# Reading an antibody interface with FDXACB1

A loop phenylalanine, its backbone available for hydrogen bonding, marks this site on human ferredoxin-fold anticodon-binding domain-containing protein 1 (FDXACB1). Lysines lie just before it, and acidic residues follow.

Target sequence: LYPPCYVHDVSFWIDQKKGFDELEFHTVARAVSQDTIISIQFLSRFQHPKTQQVSLCYRLTYQTCDKALTQQQVASMQSQFRKEIQQHLYVIPR

Starting antibody Fv: VH: QVQLVQSGAEVKKPGATVKISCKVSGYTFDDYFMHWVQQAPGKGLEWMGRVDPNDGYTKYDPKFQGRVTITADTSTDTAYMELSSLRSEDTAVYYCARDYYPDVSYWDYFDYWGQGTLVTVSS VL: DIVMTQSPDSLAVSLGERATINCKSSQSVLWLPDNKNYLAWYQQKPGQPPKLLIYYASTRESGVPDRFSGSGSGTDFTLTISSLQAEDVAVYYCQQYYGHPTFGQGTKLEQL

Modelled complex:
């Protein structure tokens, strides 16, 4: 009756030589969260005016229909996801 | 003028290994990824994998993972594709292709292609 | 994997007439961060490698004649040759590069 949905944004600098693989980003998200992330929405692109570095921002929605899934568990998944994208997608989380 | 020149045709037996070269000229080899594409006779194009000549990092299509090795030698501006454990269905023309390296995307289209190398696998 | 399906498999067109080749992807290839469709078209003549014609769905590669144009968005794309010439007889492939590259099965264009 009150299953919370948890929303966390993630932003990161991309490696512009290698580029950003959005399909792999989705794959990592599902693997890390064991399919708890039900929505991934692109929010914004930012280009730093001096360095020309590009960052992307996405909104992740975690579904919590199971009362065992807490805000602390979601925060842990989010933290792990940030580490995994740095390792597998050559991004630098912000 | 950009050129990708591949090594000549090869005839192999099942279970053998083939290694095809792709020598480039007319551009800075280190600045572009090199891809390999298979085309079986009378059939379409299948992407096999790519290498970043700068650091040797590779990505392979799962269909070829474990049998294909793609390398680059920046001292000779030459890329290589090695395919092991050859089967009769590996009979195909193999192309090297340079990706156009634009901006923020990970994958890209191919602006220049080698002339192709026919590999025939027969018992 | 993103499956690319072309139609028709083959087509015969009289010189000077319009040829239309369709390509459909199993999922959208529109990449929102740059708002571009990650789709290319290639021409391949017998015994030759593929030649790039169109990228980002509608941008013509340098040196490609004006009679070639690309259109479409998301999942549905079209290559159009406005007035067929004899040299346009070839097999045409679409390719997505939103994910790792996959190609359509090809469309053989013949002179009627």
């Amino acid at each position: 009756l009150y299953p919370p949905c948890y929303v966390h944004d993630v932003s990161f600098w991309i490696d512009q030589k290698k580029g950003f693989d959005e399909l792999e980003f989705h794959t990592v998200a599902r693997a890390v969260s064991q399919d708890t992330i039900i929505s991934i929405q692109f929010l914004s692109r930012f280009q730093h005016p001096k360095t020309q570095q590009v960052s992307l921002c996405y909104r992740l929605t975690y579904q919590t229909c199971d009362k065992a899934l807490t805000q602390q568990q979601v925060a842990s998944m989010q933290s792990q996801f940030r580490k995994e994208i740095q390792q597998h997608l050559y991004v630098i989380p912000r | 003028q950009v050129q990708l020149v591949q090594s000549g045709a090869e005839v192999k037996k099942p279970g053998a290994t083939v290694k095809i070269s792709c020598k480039v000229s007319g551009y800075t080899f280190d600045d572009y990824f090199m891809h390999w594409v298979q085309q079986a006779p009378g059939k379409g194009l299948e992407w096999m994998g790519r290498v970043d000549p700068n650091d040797g990092y590779t990505k392979y299509d799962p269909k070829f993972q474990g049998r294909v090795t793609i390398t680059a030698d920046t001292s000779t501006d030459t890329a290589y594709m090695e395919l092991s454990s050859l089967r009769s269905e590996d009979t195909a023309v193999y192309y090297c292709a340079r990706d156009y390296y634009p901006d923020v995307s990970y994958w890209d289209y191919f602006d220049y292609w080698g002339q192709g190398t026919l590999v025939t696998v027969s018992s | 994997d993103i499956v690319m399906t072309q139609s028709p498999d083959s087509l015969a067109v009289s010189l000077g007439e319009r040829a239309t080749i369709n390509c459909k992807s199993s999922q959208s290839v529109l990449w929102l961060p740059d708002n571009k469709n990650y789709l290319a078209w290639y021409q391949q003549k017998p015994g030759q490698p593929p030649k790039l014609l169109i990228y980002y769905a509608s941008t013509r590669e340098s040196g490609v004649p004006d009679r070639f144009s690309g259109s479409g968005s998301g999942t549905d794309f079209t290559l159009t040759i406005s007035s067929l010439q004899a040299e346009d007889v070839a097999v045409y492939y679409c390719q997505q590069y939103y994910g790792h590259p996959t190609f359509g099965q090809g469309t053989k264009l013949e002179q009627l």

All structures and outcomes here are computed, with each mutation's effect inferred from a modelled interface and never measured. Numbering is sequential along each chain. Each trial alters the baseline, the best design so far.

## The CDR-L1 and CDR-H3 loops

What does light-chain W31I do in CDR-L1, where tryptophan rests against target Glu22? It is predicted to weaken binding greatly. The antibody has no dependable placement, suggesting that a branched aliphatic side chain cannot replace the flat ring.

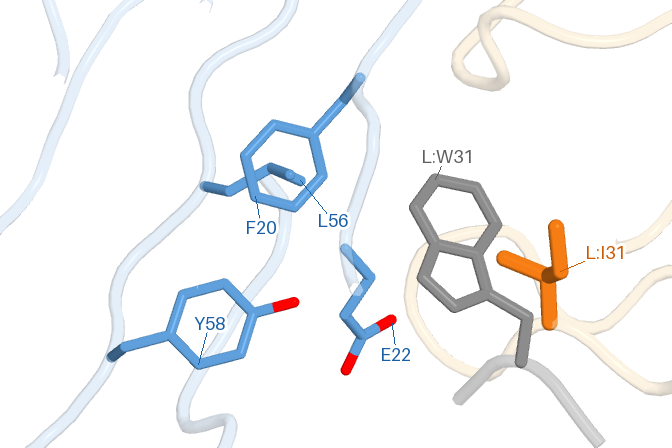
Light-chain W31I, with the old side chain gray, the new one orange, and target Phe20, Glu22, Leu56 and Tyr58 blue. These views use one predicted model apiece and draw its polar contacts as dashes; the discussion ignores those that don't recur across predictions.

In CDR-H3, heavy-chain Tyr101 lies against target Lys17 and hydrogen-bonds to the target backbone at Gln16 and Lys17. How does Y101W fare? The mutation is predicted to impair binding. Its contacts are uncertain, but tryptophan lacks the hydroxyl that probably makes those bonds.

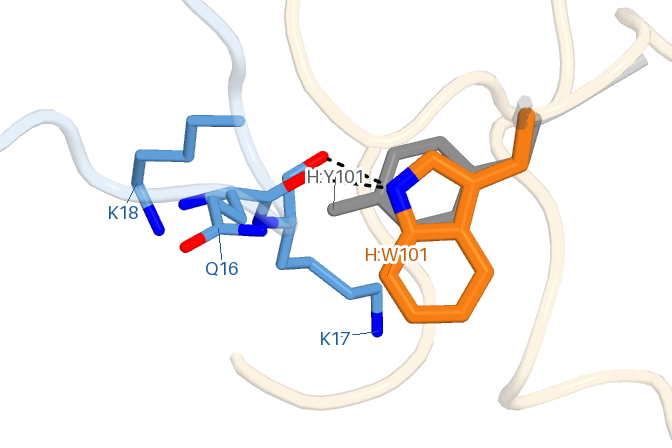
Heavy-chain Y101W beside target Gln16, Lys17 and Lys18.

Nearby, heavy-chain Ser105 only grazes target Lys18, Gly19 and Phe20. What follows from S105Y? Predicted binding weakens sharply, and no reliable arrangement emerges. There may be too little room for a ring so near the target loop.

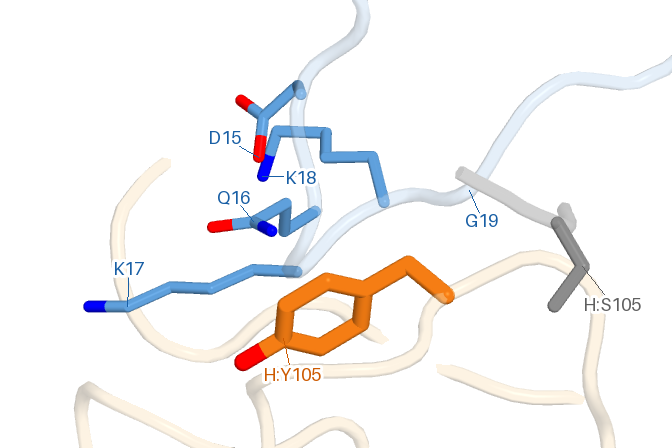
Heavy-chain S105Y near target residues Asp15 through Gly19, with the old binder overlaid on the new pose.

What if light-chain Trp31, still resting on target Glu22, undergoes W31Y? This is predicted to improve binding and becomes the baseline. Tyrosine keeps the packing and adds a hydrogen bond to the target's Phe20 backbone, so a ring bearing a hydroxyl seems to suit the position. Light-chain Leu32 and Tyr98 also gain contacts with target Glu22, while heavy-chain Asp52 loses its salt bridge to target Lys18.

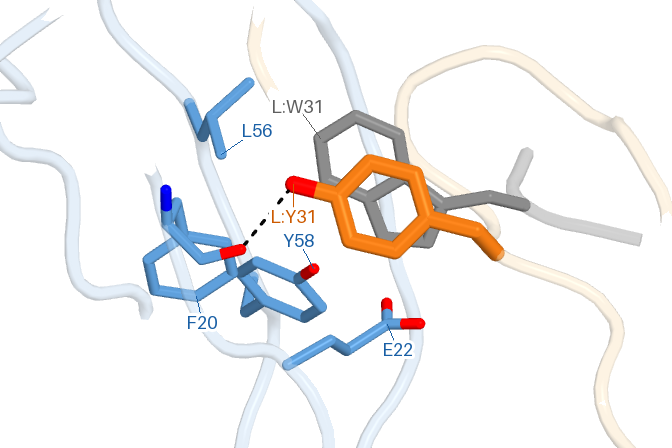
Light-chain W31Y among target Phe20, Glu22, Leu56 and Tyr58.

## The heavy chain at the target's charged loop

Heavy-chain Asp55, in CDR-H2, forms a salt bridge with target Lys18. What is the effect of D55N? It is predicted to impair binding severely, leaving the complex poorly defined. Asparagine is similar in size but neutral, which points to the charge as the important feature.

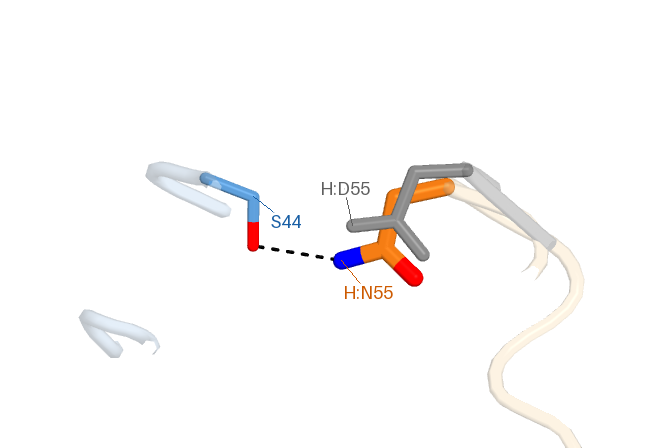
Heavy-chain D55N near target Ser44, with the old binder superimposed on the new pose.

How does heavy-chain W107F play out in CDR-H3, where tryptophan hydrogen-bonds to target Asp21? Binding is predicted to weaken greatly. No trustworthy pose remains, perhaps because phenylalanine, though aromatic, lacks the indole NH donor.

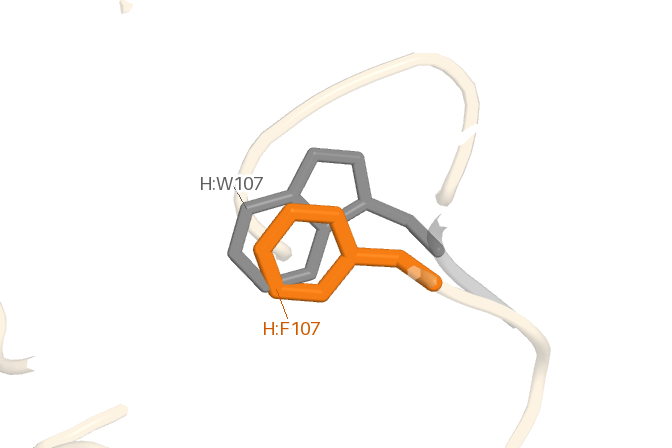
Heavy-chain W107F, with the old binder overlaid on the new pose and no target residue near enough to draw.

And what of heavy-chain W107M, which replaces that same partner of target Asp21 with a flexible side chain? It too is predicted to impair binding severely, with the pose unresolved. Neither replacement preserves tryptophan's donor or its size, so either could matter.

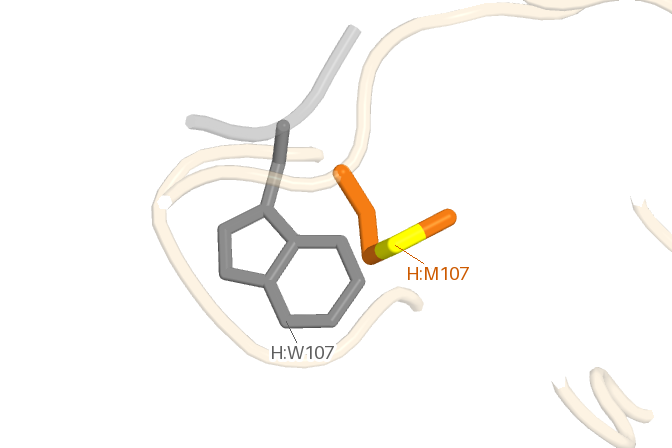
Heavy-chain W107M, with the old binder superimposed on the new pose and no target residue within drawing range.

Back in CDR-H2, heavy-chain Asn54 scarcely reaches target Lys17. What happens with N54M? The mutation is predicted to weaken binding markedly. The antibody's placement becomes uncertain, and the faint original contact does not explain why.

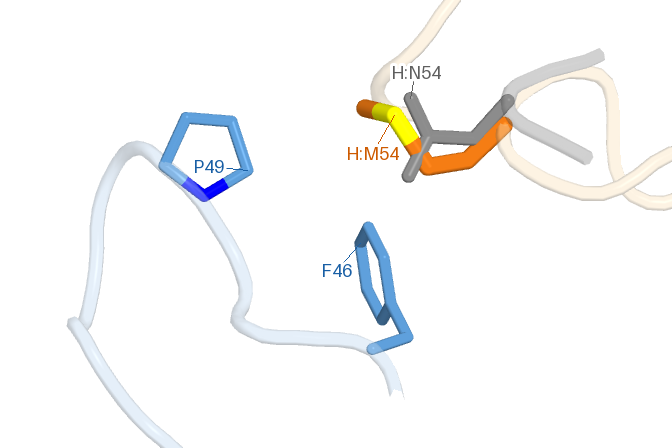
Heavy-chain N54M near target Phe46 and Pro49, with the old binder laid over the new pose.

What does heavy-chain N54Y make of that same glancing contact with target Lys17? It is predicted to strengthen binding and is carried forward. Tyrosine now packs against the lysine. Given methionine's result, the benefit probably reflects a flat ring along the lysine side chain more than added bulk.

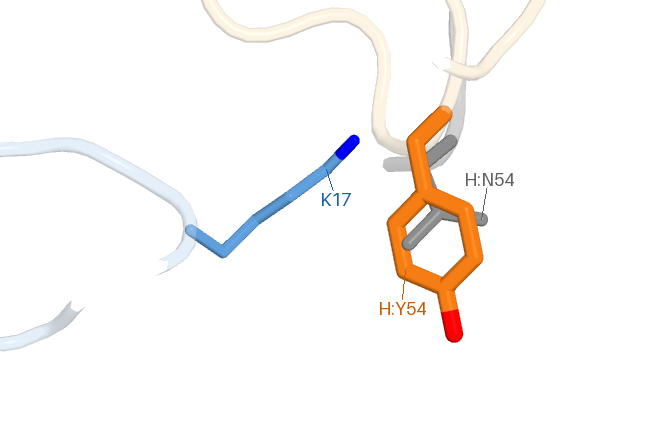
Heavy-chain N54Y beside target Lys17.

## The CDR-H3 tip and CDR-H1

Heavy-chain Val104 nestles against target Ile14, Arg45 and Val54, and shares a backbone hydrogen bond with target Phe20. How does V104I compare? Predicted binding is essentially unchanged, so valine stays. Isoleucine keeps these contacts except that with Val54. Heavy-chain Asp52 regains its bridge to target Lys18 while light-chain Pro33 loses contact with target Phe20, changes that may offset each other.

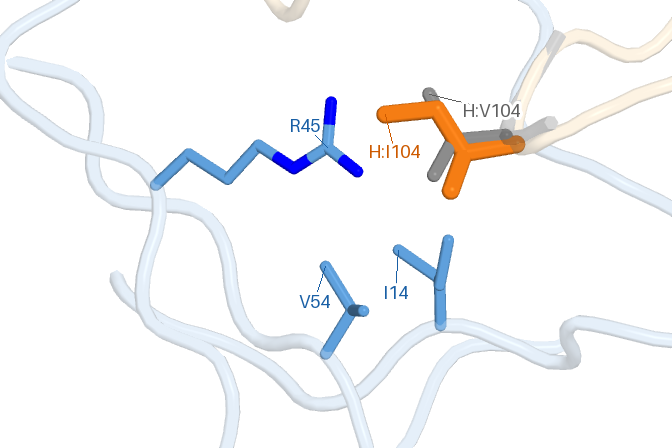
Heavy-chain V104I with target Ile14, Arg45 and Val54.

In CDR-H1, heavy-chain Phe33 just brushes target Lys17. What does F33E bring? It is predicted to impair binding greatly, and no convincing complex forms. A nearby lysine does not guarantee a salt bridge, and the lost ring may support the antibody's own loops.

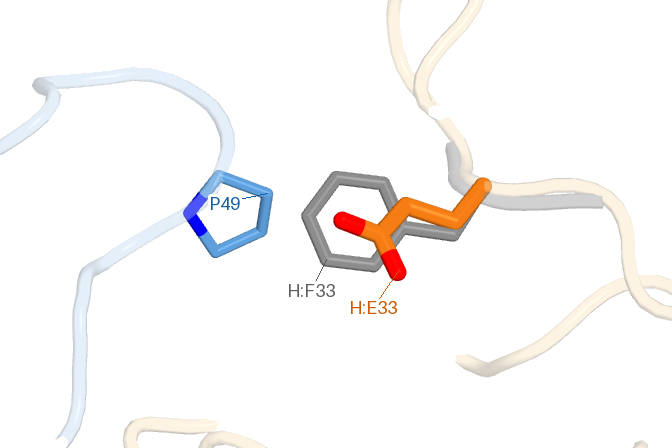
Heavy-chain F33E near target Pro49, with the old binder overlaid on the new pose.

What about heavy-chain V104M, replacing the valine that meets target Ile14, Phe20, Arg45 and Val54? Predicted binding stays about level, and the baseline stands. Methionine retains only the Phe20 backbone bond and Arg45 packing. Heavy-chain Asp103 loses its salt bridge to target Arg45, but light-chain Pro33 may compensate, bonding to that arginine through its backbone and touching target Glu22.

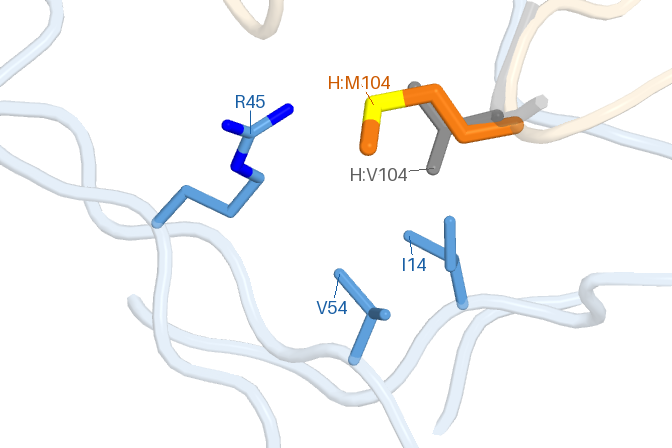
Heavy-chain V104M beside target Ile14, Arg45 and Val54.

Starting from the same valine and its contacts, where does heavy-chain V104L lead? It is predicted to improve binding slightly and joins the baseline. Leucine keeps the backbone bond to target Phe20 and leans on target Arg45, which again trades heavy-chain Asp103 for the light-chain Pro33 backbone. These contacts resemble methionine's and do not explain the small advantage.

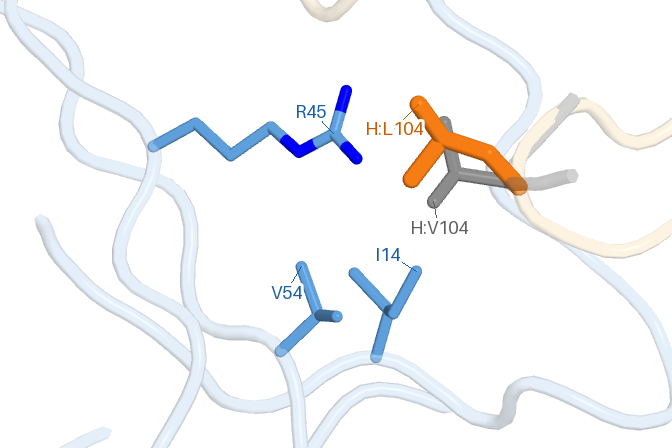
Heavy-chain V104L among target Ile14, Arg45 and Val54.

## Where the loops meet the target's strands

Light-chain Leu32, in CDR-L1, touches target Glu22 and Phe42 and makes a backbone hydrogen bond to that glutamate. What comes of L32H? The mutation is predicted to strengthen binding and is kept. Histidine preserves those contacts and adds a side-chain hydrogen bond to Glu22. A polar ring plausibly suits a spot between acidic and aromatic neighbours.

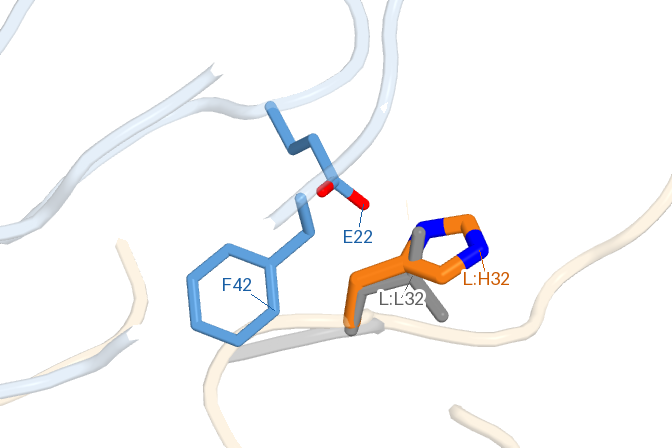
Light-chain L32H with target Glu22 and Phe42.

Heavy-chain Leu104 now contacts target Arg45 and the Phe20 backbone. How does the interface respond to L104Y? Binding is predicted to weaken, so leucine remains. Tyrosine keeps the backbone bond, touches target Ile14 and hydrogen-bonds to Arg45. However, heavy-chain Tyr54 separates from target Lys17, heavy-chain Asp55 loses its bridge to target Lys18, and heavy-chain Tyr106 stops packing against target Phe20. The larger ring may shift the antibody, gaining locally at a wider cost.

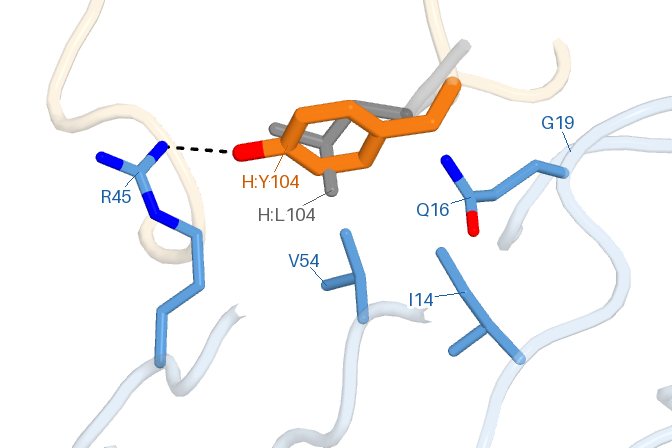
Heavy-chain L104Y with target Ile14, Gln16, Gly19, Arg45 and Val54.

Light-chain Pro33 sits against target Phe20, Phe42 and Leu56, its backbone bonded to target Arg45. What does P33Y do in CDR-L1? It is predicted to impair binding severely, with no settled pose. Proline's compact ring probably both fits this hydrophobic patch and shapes the loop.

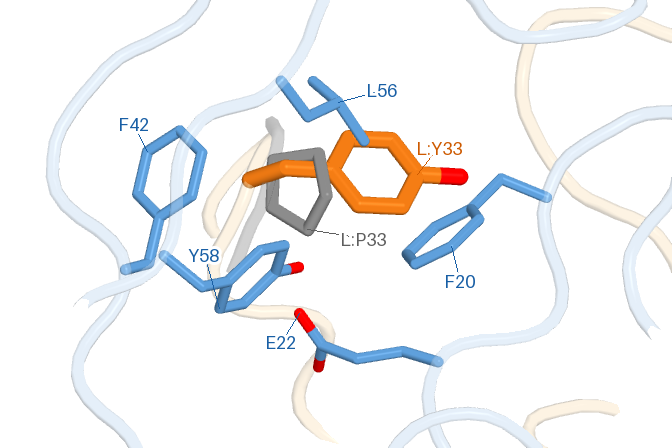
Light-chain P33Y with target Phe20, Glu22, Phe42, Leu56 and Tyr58.

## The whole interface

The best design combines heavy-chain N54Y and V104L with light-chain W31Y and L32H. Together they are predicted to strengthen binding greatly over the start, with a confidently modelled interface.

Final sequence: VH: QVQLVQSGAEVKKPGATVKISCKVSGYTFDDYFMHWVQQAPGKGLEWMGRVDPYDGYTKYDPKFQGRVTITADTSTDTAYMELSSLRSEDTAVYYCARDYYPDLSYWDYFDYWGQGTLVTVSS VL: DIVMTQSPDSLAVSLGERATINCKSSQSVLYHPDNKNYLAWYQQKPGQPPKLLIYYASTRESGVPDRFSGSGSGTDFTLTISSLQAEDVAVYYCQQYYGHPTFGQGTKLEQL

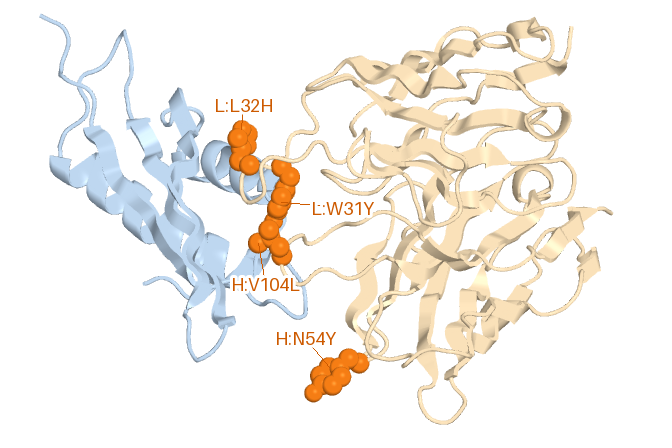
The final complex, with the target pale blue, the binder pale orange and side chains that differ from the start as orange spheres.

The predictions favor a binder that follows the target from Lys17 to Glu22. In the heavy chain, that means Tyr54 against target Lys17, a negative Asp55 for target Lys18, and Trp107 donating a hydrogen bond to target Asp21. Heavy-chain positions 104 and 106 pair with the target's Phe20 backbone. Position 104 accepts several nonaromatic hydrophobic residues, with leucine slightly ahead.

In the light chain, the predictions favor hydrogen-bonding rings, Tyr31 and His32, around target Phe20 and Glu22, and compact Pro33 on the hydrophobic patch. Light-chain Tyr98 and heavy-chain Tyr57 also bond to target Glu22 and Tyr90 respectively, though no trial tests them.

The same predictions discourage neutralizing heavy-chain Asp55, replacing heavy-chain Trp107, or removing the ring at light-chain position 31. They also disfavor larger rings at heavy-chain positions 101 and 104 and light-chain position 33. Even light contacts call for care, since methionine at heavy-chain position 54, tyrosine at 105 and glutamate at 33 are each predicted to weaken binding greatly.